# Antibody variants against an AlpA family phage regulatory protein

The target, an AlpA family phage regulatory protein from Gammaproteobacteria: MLNTTPTPTEILKQYAESERFCREAERKRITTLSRSQAWQLEKQGRFPKRRKIGNTNVWLLSDLLYWIAQQEEV

The starting Fv, numbered sequentially along each chain (H: heavy, L: light; target residues have no prefix): VH: QVQLVQSGAEVKKPGSSVKVSCKASGGSFSNLIIGWVRQAPGQGLEWVGSVNLKYGATNYARKFQGRVTITADKSSNIAYMELTSLRFEDTAVYYCARVYDEGEDEDDPDYSDYLDVWGQGTTVTVSS VL: QSALTQPPSASGSPGQSVTISCTGTYNDIGYGYGVSWYQQHAGKVPKLMIFEVSKRPSGVPDRFSGSKSGNTASLTVSGLQAEDEADYYCSSETDGTPPFVFGGGTKLTVL

Modelled complex:
């Protein structure tokens, strides 16, 4: 783990955002990944783990943005 | 009303690169996704890739992986598609389109993205 | 590779109904993804006719209808008119790459 890993606050600031939960539709818009692609990557440990609020899957925006930022290195 | 206006036609030699632009205007652009679809002469529609204009996230069809780069200029609401190492078979009309998701309910079994607004197309011709 | 299979052509006389099929796999239409249909007249840009299997955008006549069963989606054009002569493409999301796939297209001829 690099010492330069941005904090959630730092990653949110880079994208001019505040923290929120994102549901499936917003997660898809933010990452451009289909539902199935996101699930396959999560199963491989290569996408942020989803959380549950009741029966609804959600993701933290900061987790999604961090994931996006890491794709630039490939 | 969202409108997509693309850059003009291009004639390129094999081995070179082309960069097509797609400017979004009108309407709200929060979290706008631009997809790229191409159509070779006499052929069907083919997905190239997409970009989220706000966050810069991309996807690419496997066929184009390594030769295509799709980028966004958030300040001007322009998406770009650059295709390198051009071949004769890359001759096509390249469309941009808004990837939209009108689903109010993620539990709808028919929920899916679709391409509701299309640019006018950019003809790219690869010839010697 | 997800290949959505459409018949290469279809035809009908004015006033008749024509149905165009779009057959996918377990990984796209059969998984439960919605289906869209696009109309393209010769030399023109594609136009969205049906989204999320059966919904019509504003301005699309109700004689265009869509449905899905299993791995197969269908576009039905009733009350066929001369201006319906065009190429029609289905599309779906997929769990592979690319995240979107199109059918090969169906040329609809109005006799």
């Amino acid at each position: 783990m690099l010492n330069t890993t941005p904090t959630p606050t730092e990653i949110l600031k880079q994208y001019a955002e505040s923290e929120r939960f994102c549901r499936e539709a917003e997660r898809k818009r933010i990452t451009t990944l289909s539902r199935s692609q996101a699930w396959q990557l999560e199963k491989q440990g290569r996408f942020p783990k989803r959380r549950k609020i009741g029966n609804t899957n959600v993701w933290l925006l900061s987790d999604l943005l961090y994931w996006i930022a890491q794709q630039e290195e490939v | 009303q969202v409108q997509l206006v693309q850059s003009g036609a291009e004639v390129k030699k094999p081995g070179s690169s082309v960069k097509v632009s797609c400017k979004a205007s009108g309407g709200s652009f929060s979290n706008l996704i631009i997809g790229w679809v191409r159509q070779a002469p006499g052929q069907g529609l083919e997905w190239v890739g997409s970009v989220n204009l706000k966050y810069g996230a991309t996807n690419y069809a496997r066929k184009f992986q390594g030769r295509v780069t799709i980028t966004a200029d958030k300040s001007s609401n322009i998406a770009y598609m650059e295709l390198t190492s051009l071949r004769f078979e890359d001759t096509a009309v390249y469309y941009c389109a808004r990837v939209y998701d009108e689903g109010e309910d993620e539990d709808d079994p028919d929920y899916s993205d679709y391409l509701d607004v299309w640019g006018q197309g950019t003809t790219v011709t690869v010839s010697s | 590779q997800s290949a959505l299979t459409q018949p290469p052509s279809a035809s009908g006389s004015p006033g008749q109904s024509v149905t165009i099929s779009c057959t996918g796999t377990y990984n796209d239409i059969g998984y439960g993804y919605g289906v869209s249909w696009y109309q393209q007249h010769a030399g023109k840009v594609p136009k969205l006719m049906i989204f999320e299997v059966s919904k019509r955008p504003s301005g699309v006549p109700d004689r265009f209808s869509g449905s899905k069963s299993g791995n197969t989606a269908s576009l039905t054009v009733s009350g066929l008119q001369a201006e319906d002569e065009a190429d029609y493409y289905c599309s779906s999301e997929t769990d592979g790459t690319p995240p979107f796939v199109f059918g090969g297209g169906t040329k609809l001829t109005v006799l």

All structures and binding effects here come from computation, not measurement.

## Variant 1

The edits are A to R at position H:57 and Y to K at position H:111. H:A57, in CDR-H2, rests against T31 and I68, and H:Y111, in CDR-H3, lies against A25.

This variant is predicted to bind less tightly than the baseline, the best design so far, and is set aside. The complex cannot be placed reliably. Arginine may be too long for the alanine's space, or lysine may be unwelcome near the target's basic residues; the two effects cannot be separated.

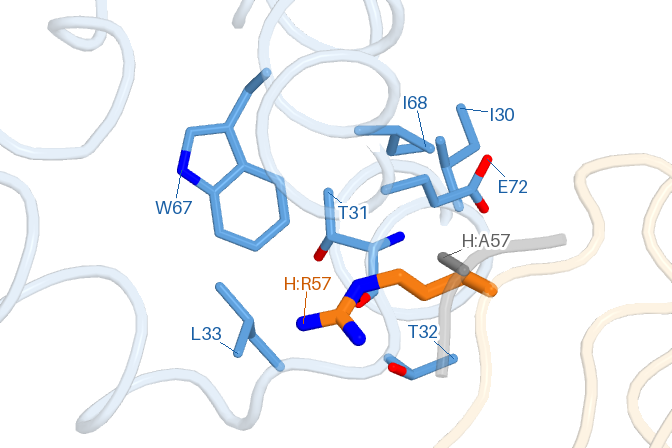
A to R at H:57 near T31 and I68, with the old side chain gray, the new one orange and target residues blue. The close-ups each come from a single predicted structure, whose polar contacts are dashed; a bond that most other predictions lack is treated as absent in the text.

## Variant 2

The edit is N to Y at position H:59, where the CDR-H2 asparagine only grazes T32 in a target loop.

The predicted call: binding is sharply down. No dependable binding arrangement emerges. A lightly engaged residue need not have room around it, and the aromatic ring probably crowds this loop.

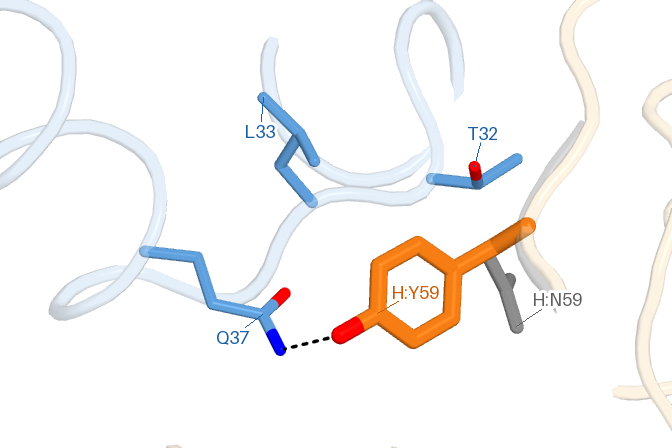
N to Y at H:59, shown with T32, L33 and Q37.

## Variant 3

The edit is Y to T at position L:33. This CDR-L1 tyrosine brushes R35.

Predicted binding with the threonine holds, and the baseline stays. L:T33 makes no consistent contact with the target, which suggests the ring contributes little.

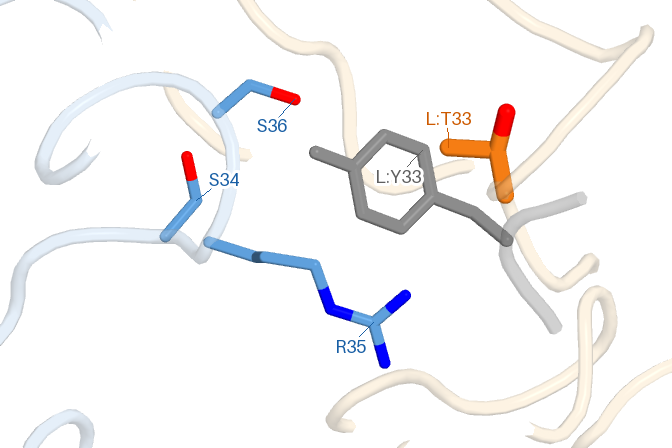
Y to T at L:33, shown with S34, R35 and S36.

## Variant 4

The edits are N to A at position H:52 and N to Q at position H:59, both in CDR-H2. H:N52 hydrogen-bonds to the backbone of R29, while H:N59 grazes T32.

This variant is expected to bind about as tightly as the baseline and is not kept. H:A52 gives up the hydrogen bond and only skims R29, I30 and T32. H:Q59 bonds to the T32 backbone and to the T32 and Q37 side chains, and H:I33 gains contact with K28.

Meanwhile, the salt bridges from H:K54 to E17 and L:E93 to K28 disappear, as does the H:T58 backbone bond to T32. Like charges also approach: H:K54 nears R20, and H:E106 nears E24. Gains and losses seem to cancel.

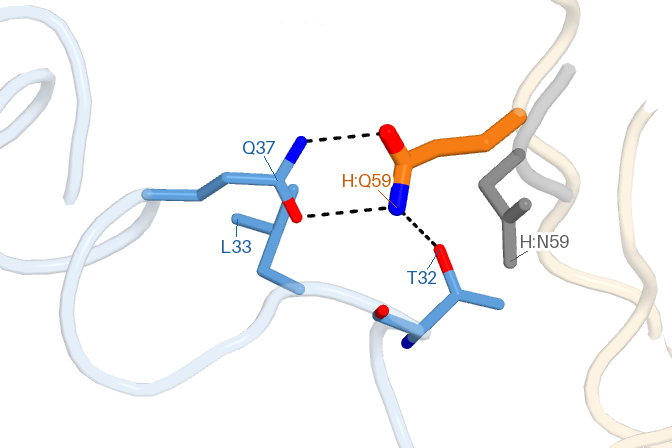
N to Q at H:59, shown with T32, L33 and Q37.

## Variant 5

The edits are E to D at position H:106 and T to D at position L:97. H:E106, in CDR-H3, lies against R23 and A25, forming a salt bridge with R23 and a hydrogen bond to the A25 backbone. L:T97, in CDR-L3, brushes Q37.

The predicted call: binding is up, and both edits enter the baseline. H:D106 keeps the salt bridge but loses the other contacts, and L:D97 has no stable partner. These contacts do not explain the gain, and neither edit can be credited alone.

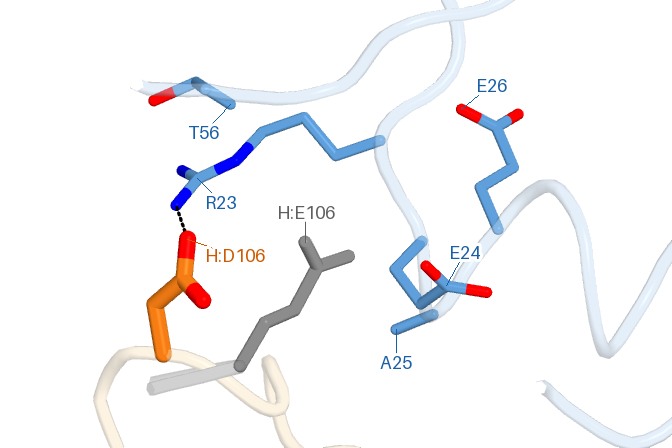
E to D at H:106, shown with R23, E24, A25 and E26.

## Variant 6

The edit is N to Q at position H:59. In the updated baseline, H:N59 sits against T32 and hydrogen-bonds to both its backbone and Q37.

Modelled binding with the glutamine worsens. H:Q59 only grazes T32, and the hydrogen bonds are gone. Glutamine could bond here in variant 4, alongside H:A52, so the extra methylene is probably a poor fit for these particular surroundings.

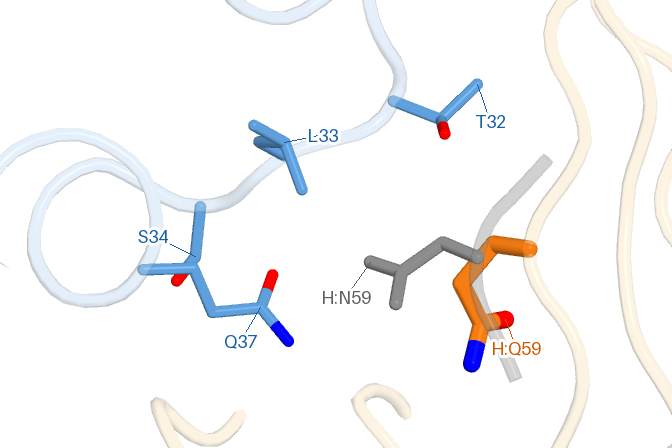
N to Q at H:59, shown with T32, L33, S34 and Q37.

## Variant 7

The edits are N to Y at position H:59 and D to K at position H:105. H:N59 bonds to T32 and Q37, while H:D105, in CDR-H3, lightly touches E24 and A25.

This variant is predicted to bind less tightly than the baseline. Its position on the target is uncertain. Tyrosine alone was damaging in variant 2 and is a plausible cause again, leaving the effect of the charge reversal unknown.

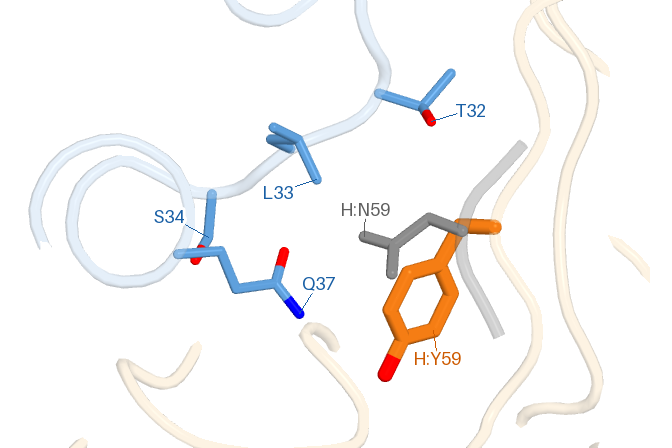
N to Y at H:59, shown with T32, L33, S34 and Q37.

## Variant 8

The edit is N to H at position H:59, replacing the amide that bonds to the T32 backbone and Q37.

The predicted call: binding is down. H:H59 makes only glancing contact with T32 and Q37. Histidine can donate and accept hydrogen bonds, but its ring apparently cannot present those groups where the amide does.

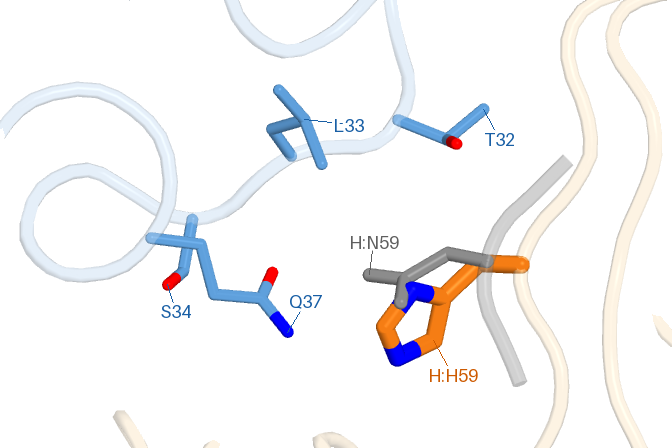
N to H at H:59, shown with T32, L33, S34 and Q37.

## Variant 9

The edit is I to V at position H:33. This CDR-H1 isoleucine leans on R29, in a target helix.

Computed binding with the valine improves, and the edit joins the baseline. H:V33 keeps the R29 contact. Valine is still branched and hydrophobic but one carbon smaller, which may let the helix settle more comfortably; the contacts themselves reveal no cause.

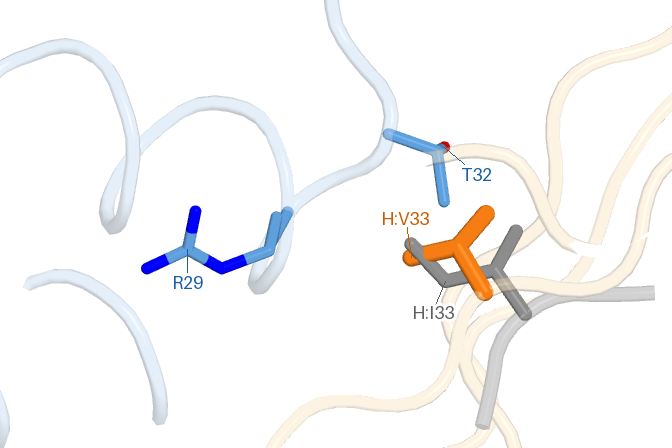
I to V at H:33, shown with R29 and T32.

## Variant 10

The edit is Y to F at position H:111. By now this tyrosine lies against A25, K28 and R35.

This variant is expected to bind about as tightly as the baseline, so the tyrosine stays. H:F111 only brushes K28, while the backbone of H:E104 gains a hydrogen bond to R23. Either the hydroxyl and the lost packing matter little, or the new bond compensates.

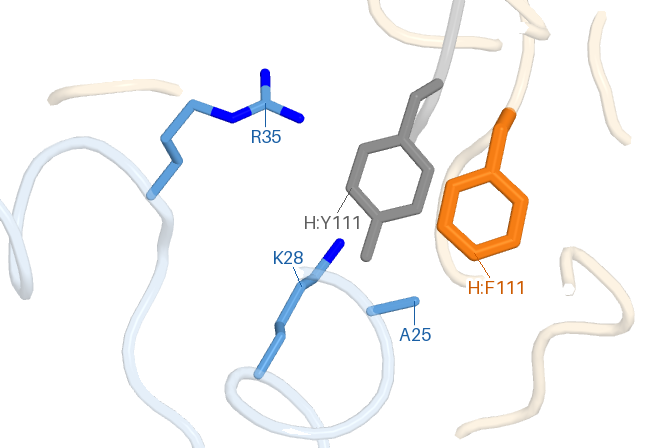
Y to F at H:111, shown with A25, K28 and R35.

## Variant 11

The edit is N to F at position H:52, where the asparagine hydrogen-bonds to the R29 backbone.

The predicted call: binding is far down. The antibody finds no well-defined placement. Alanine also lost this bond in variant 4 without a net penalty, albeit with a second edit, so the bulk of the ring is the likelier problem.

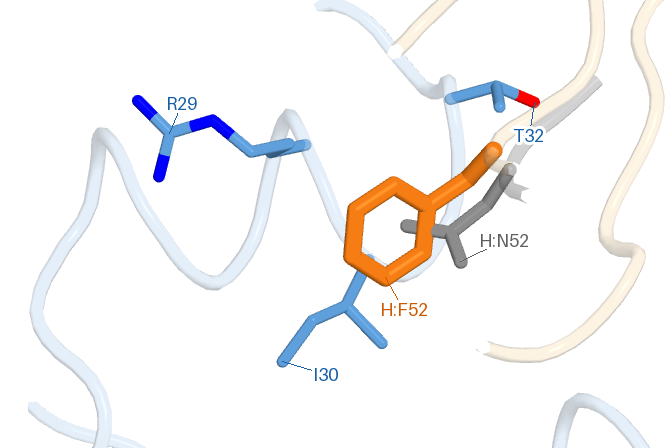
N to F at H:52, shown with R29, I30 and T32.

## Variant 12

The edit is N to L at position H:59. The asparagine rests against T32 and bonds to its backbone and to Q37.

Predicted binding with the leucine worsens. H:L59 retains the packing against T32 but cannot form the hydrogen bonds. Since leucine is close to asparagine in shape, this points to the value of the polar amide.

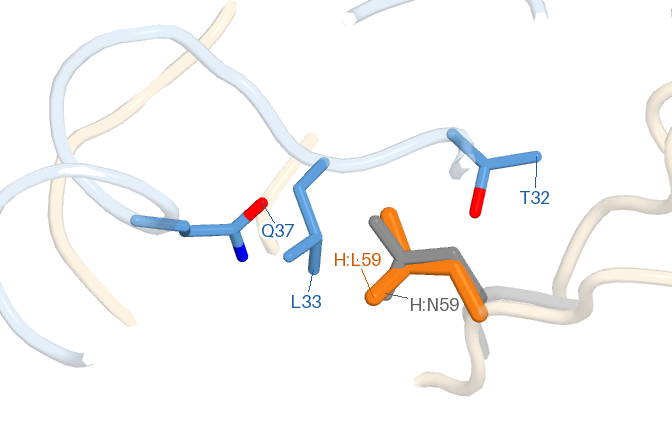
N to L at H:59, shown with T32, L33 and Q37.

## Variant 13

The edits are V to Y at position H:51 and Y to Q at position L:33. H:V51, in CDR-H2, grazes T32, and L:Y33 skims R35 and S36.

This variant is predicted to bind much less tightly than the baseline. H:Y51 still only grazes T32, and L:Q33 adds a hydrogen bond to S36, so the contacts do not account for the drop. As L:33 tolerated threonine, the large ring at H:51 may be distorting CDR-H2, though that edit is not tested alone.

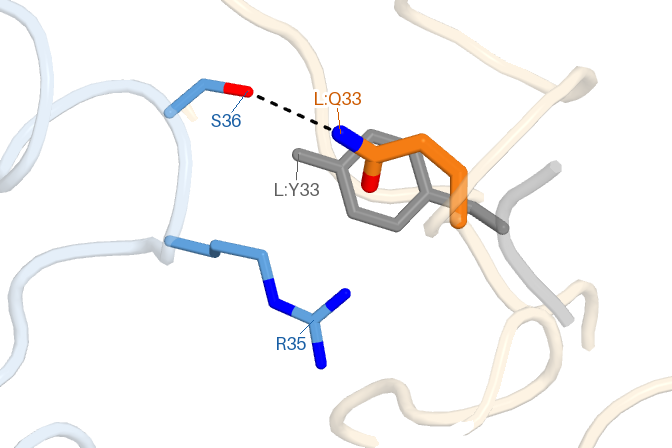
Y to Q at L:33, shown with R35 and S36.

## Variant 14

The edit is A to F at position H:57, whose methyl group nestles against the helical residues T31 and I68.

The predicted call: binding is steeply down. The modelled complex has no trustworthy arrangement. Phenylalanine would suit I68 chemically, but the space probably fits little more than a methyl group, consistent with the arginine in variant 1.

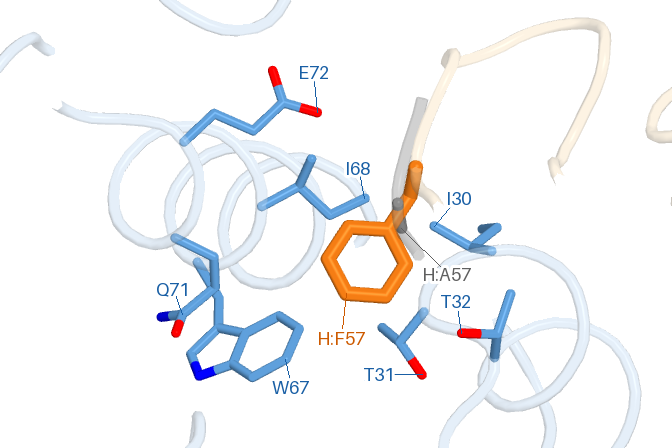
A to F at H:57, shown with I30, T31, W67 and I68.

## Variant 15

The edit is Y to I at position H:55. This CDR-H2 tyrosine lies against Y15, E17, I30 and L65 and hydrogen-bonds to E17.

Computed binding with the isoleucine worsens greatly, and no reliable placement is found. Isoleucine is hydrophobic but lacks the ring's reach, flat face and hydroxyl. It probably neither covers the nonpolar patch nor satisfies E17.

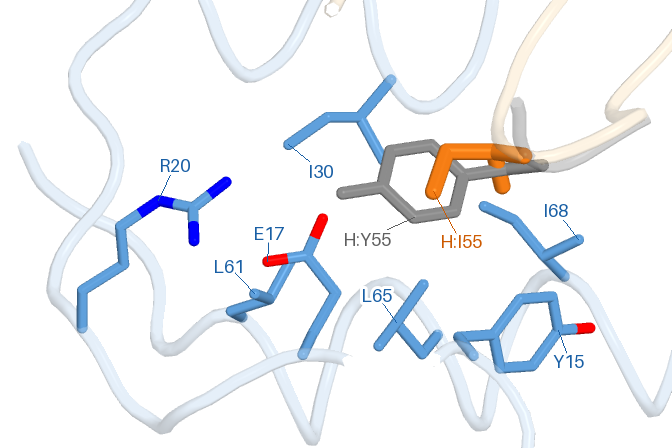
Y to I at H:55, shown with Y15, E17, I30 and L65.

## Variant 16

The edits are A to L at position H:57 and N to H at position H:59. H:A57 meets T31 and I68, and H:N59 bonds to T32 and Q37.

This variant is expected to bind far less tightly than the baseline, and how it would sit is unclear. Histidine alone cost less in variant 8, on an earlier baseline, so leucine probably adds crowding at H:57.

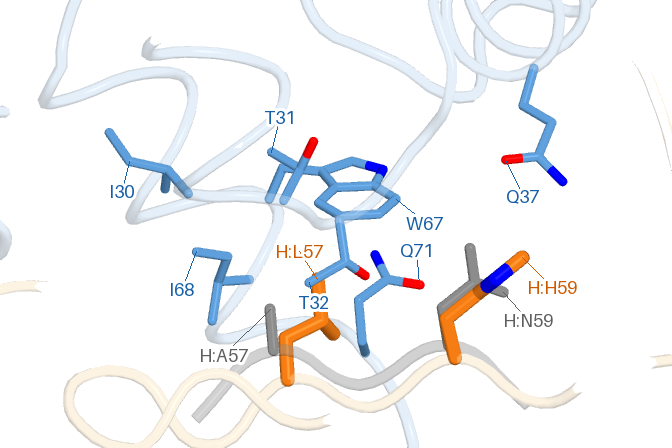
A to L at H:57 and N to H at H:59, shown with T31, T32, Q37 and I68.

## Variant 17

The edit is D to N at position L:95. This CDR-L3 aspartate rests against S36, in a target helix.

The predicted call: binding is up, and the edit is kept. L:N95 stays against S36 and adds a hydrogen bond through its own backbone, while H:N31 loses contact with R29. Removing a charge that had no salt-bridge partner may let the loop sit closer.

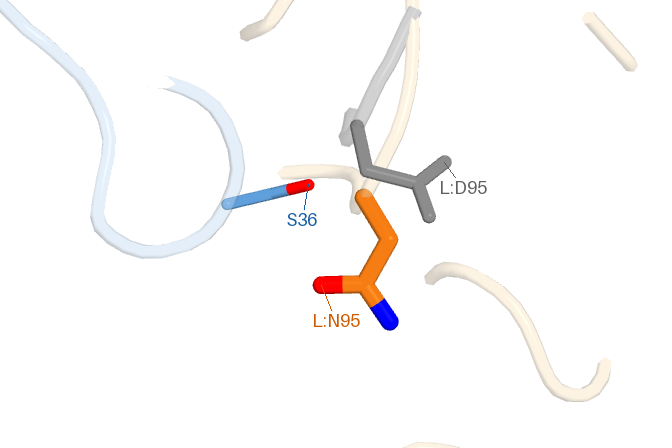
D to N at L:95, shown with S36.

## The resulting design

Variant 17 is the best design overall: VH: QVQLVQSGAEVKKPGSSVKVSCKASGGSFSNLVIGWVRQAPGQGLEWVGSVNLKYGATNYARKFQGRVTITADKSSNIAYMELTSLRFEDTAVYYCARVYDEGEDDDDPDYSDYLDVWGQGTTVTVSS VL: QSALTQPPSASGSPGQSVTISCTGTYNDIGYGYGVSWYQQHAGKVPKLMIFEVSKRPSGVPDRFSGSKSGNTASLTVSGLQAEDEADYYCSSETNGDPPFVFGGGTKLTVL

It carries I to V at H:33, E to D at H:106, D to N at L:95 and T to D at L:97. Its predicted binding is far better than that of the starting Fv, with moderate confidence in the modelled interface.

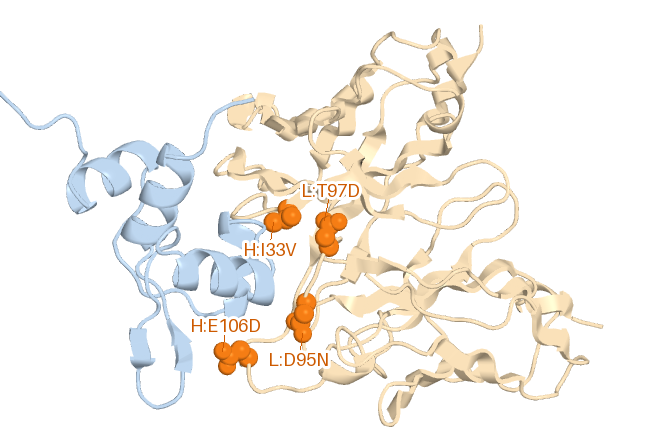
The whole final complex, with the target pale blue, the binder pale orange and side chains that differ from the start as orange spheres.

## What the predictions favor for this target

CDR-H2 carries much of the interface. The predictions favor tyrosine at H:55, covering Y15, I30 and L65 and bonding to E17, with H:K54 pairing with E17 beside it. They favor alanine at H:57 against T31 and I68, a compact residue at H:52 by the R29 backbone, and asparagine at H:59 for T32 and Q37. The H:T58 backbone also bonds to T32.

In the final model, K28 forms salt bridges with H:D101, H:D113 and L:E93, suggesting that these should stay acidic, although none is varied. Valine is preferred to isoleucine at H:33 against R29, and neutral asparagine to aspartate at L:95 against S36. The aspartates at H:106 and L:97 are supported only as a pair, and H:D106 ends up near the like-charged E24, without its R23 salt bridge. Threonine at L:33 and phenylalanine at H:111 are tolerated.

The main thing to avoid is added bulk in CDR-H2, at H:52, H:57, H:59 and possibly H:51, along with replacing the ring of H:Y55 with a shorter aliphatic side chain. Around those anchors, the predictions favor small adjustments of size and charge.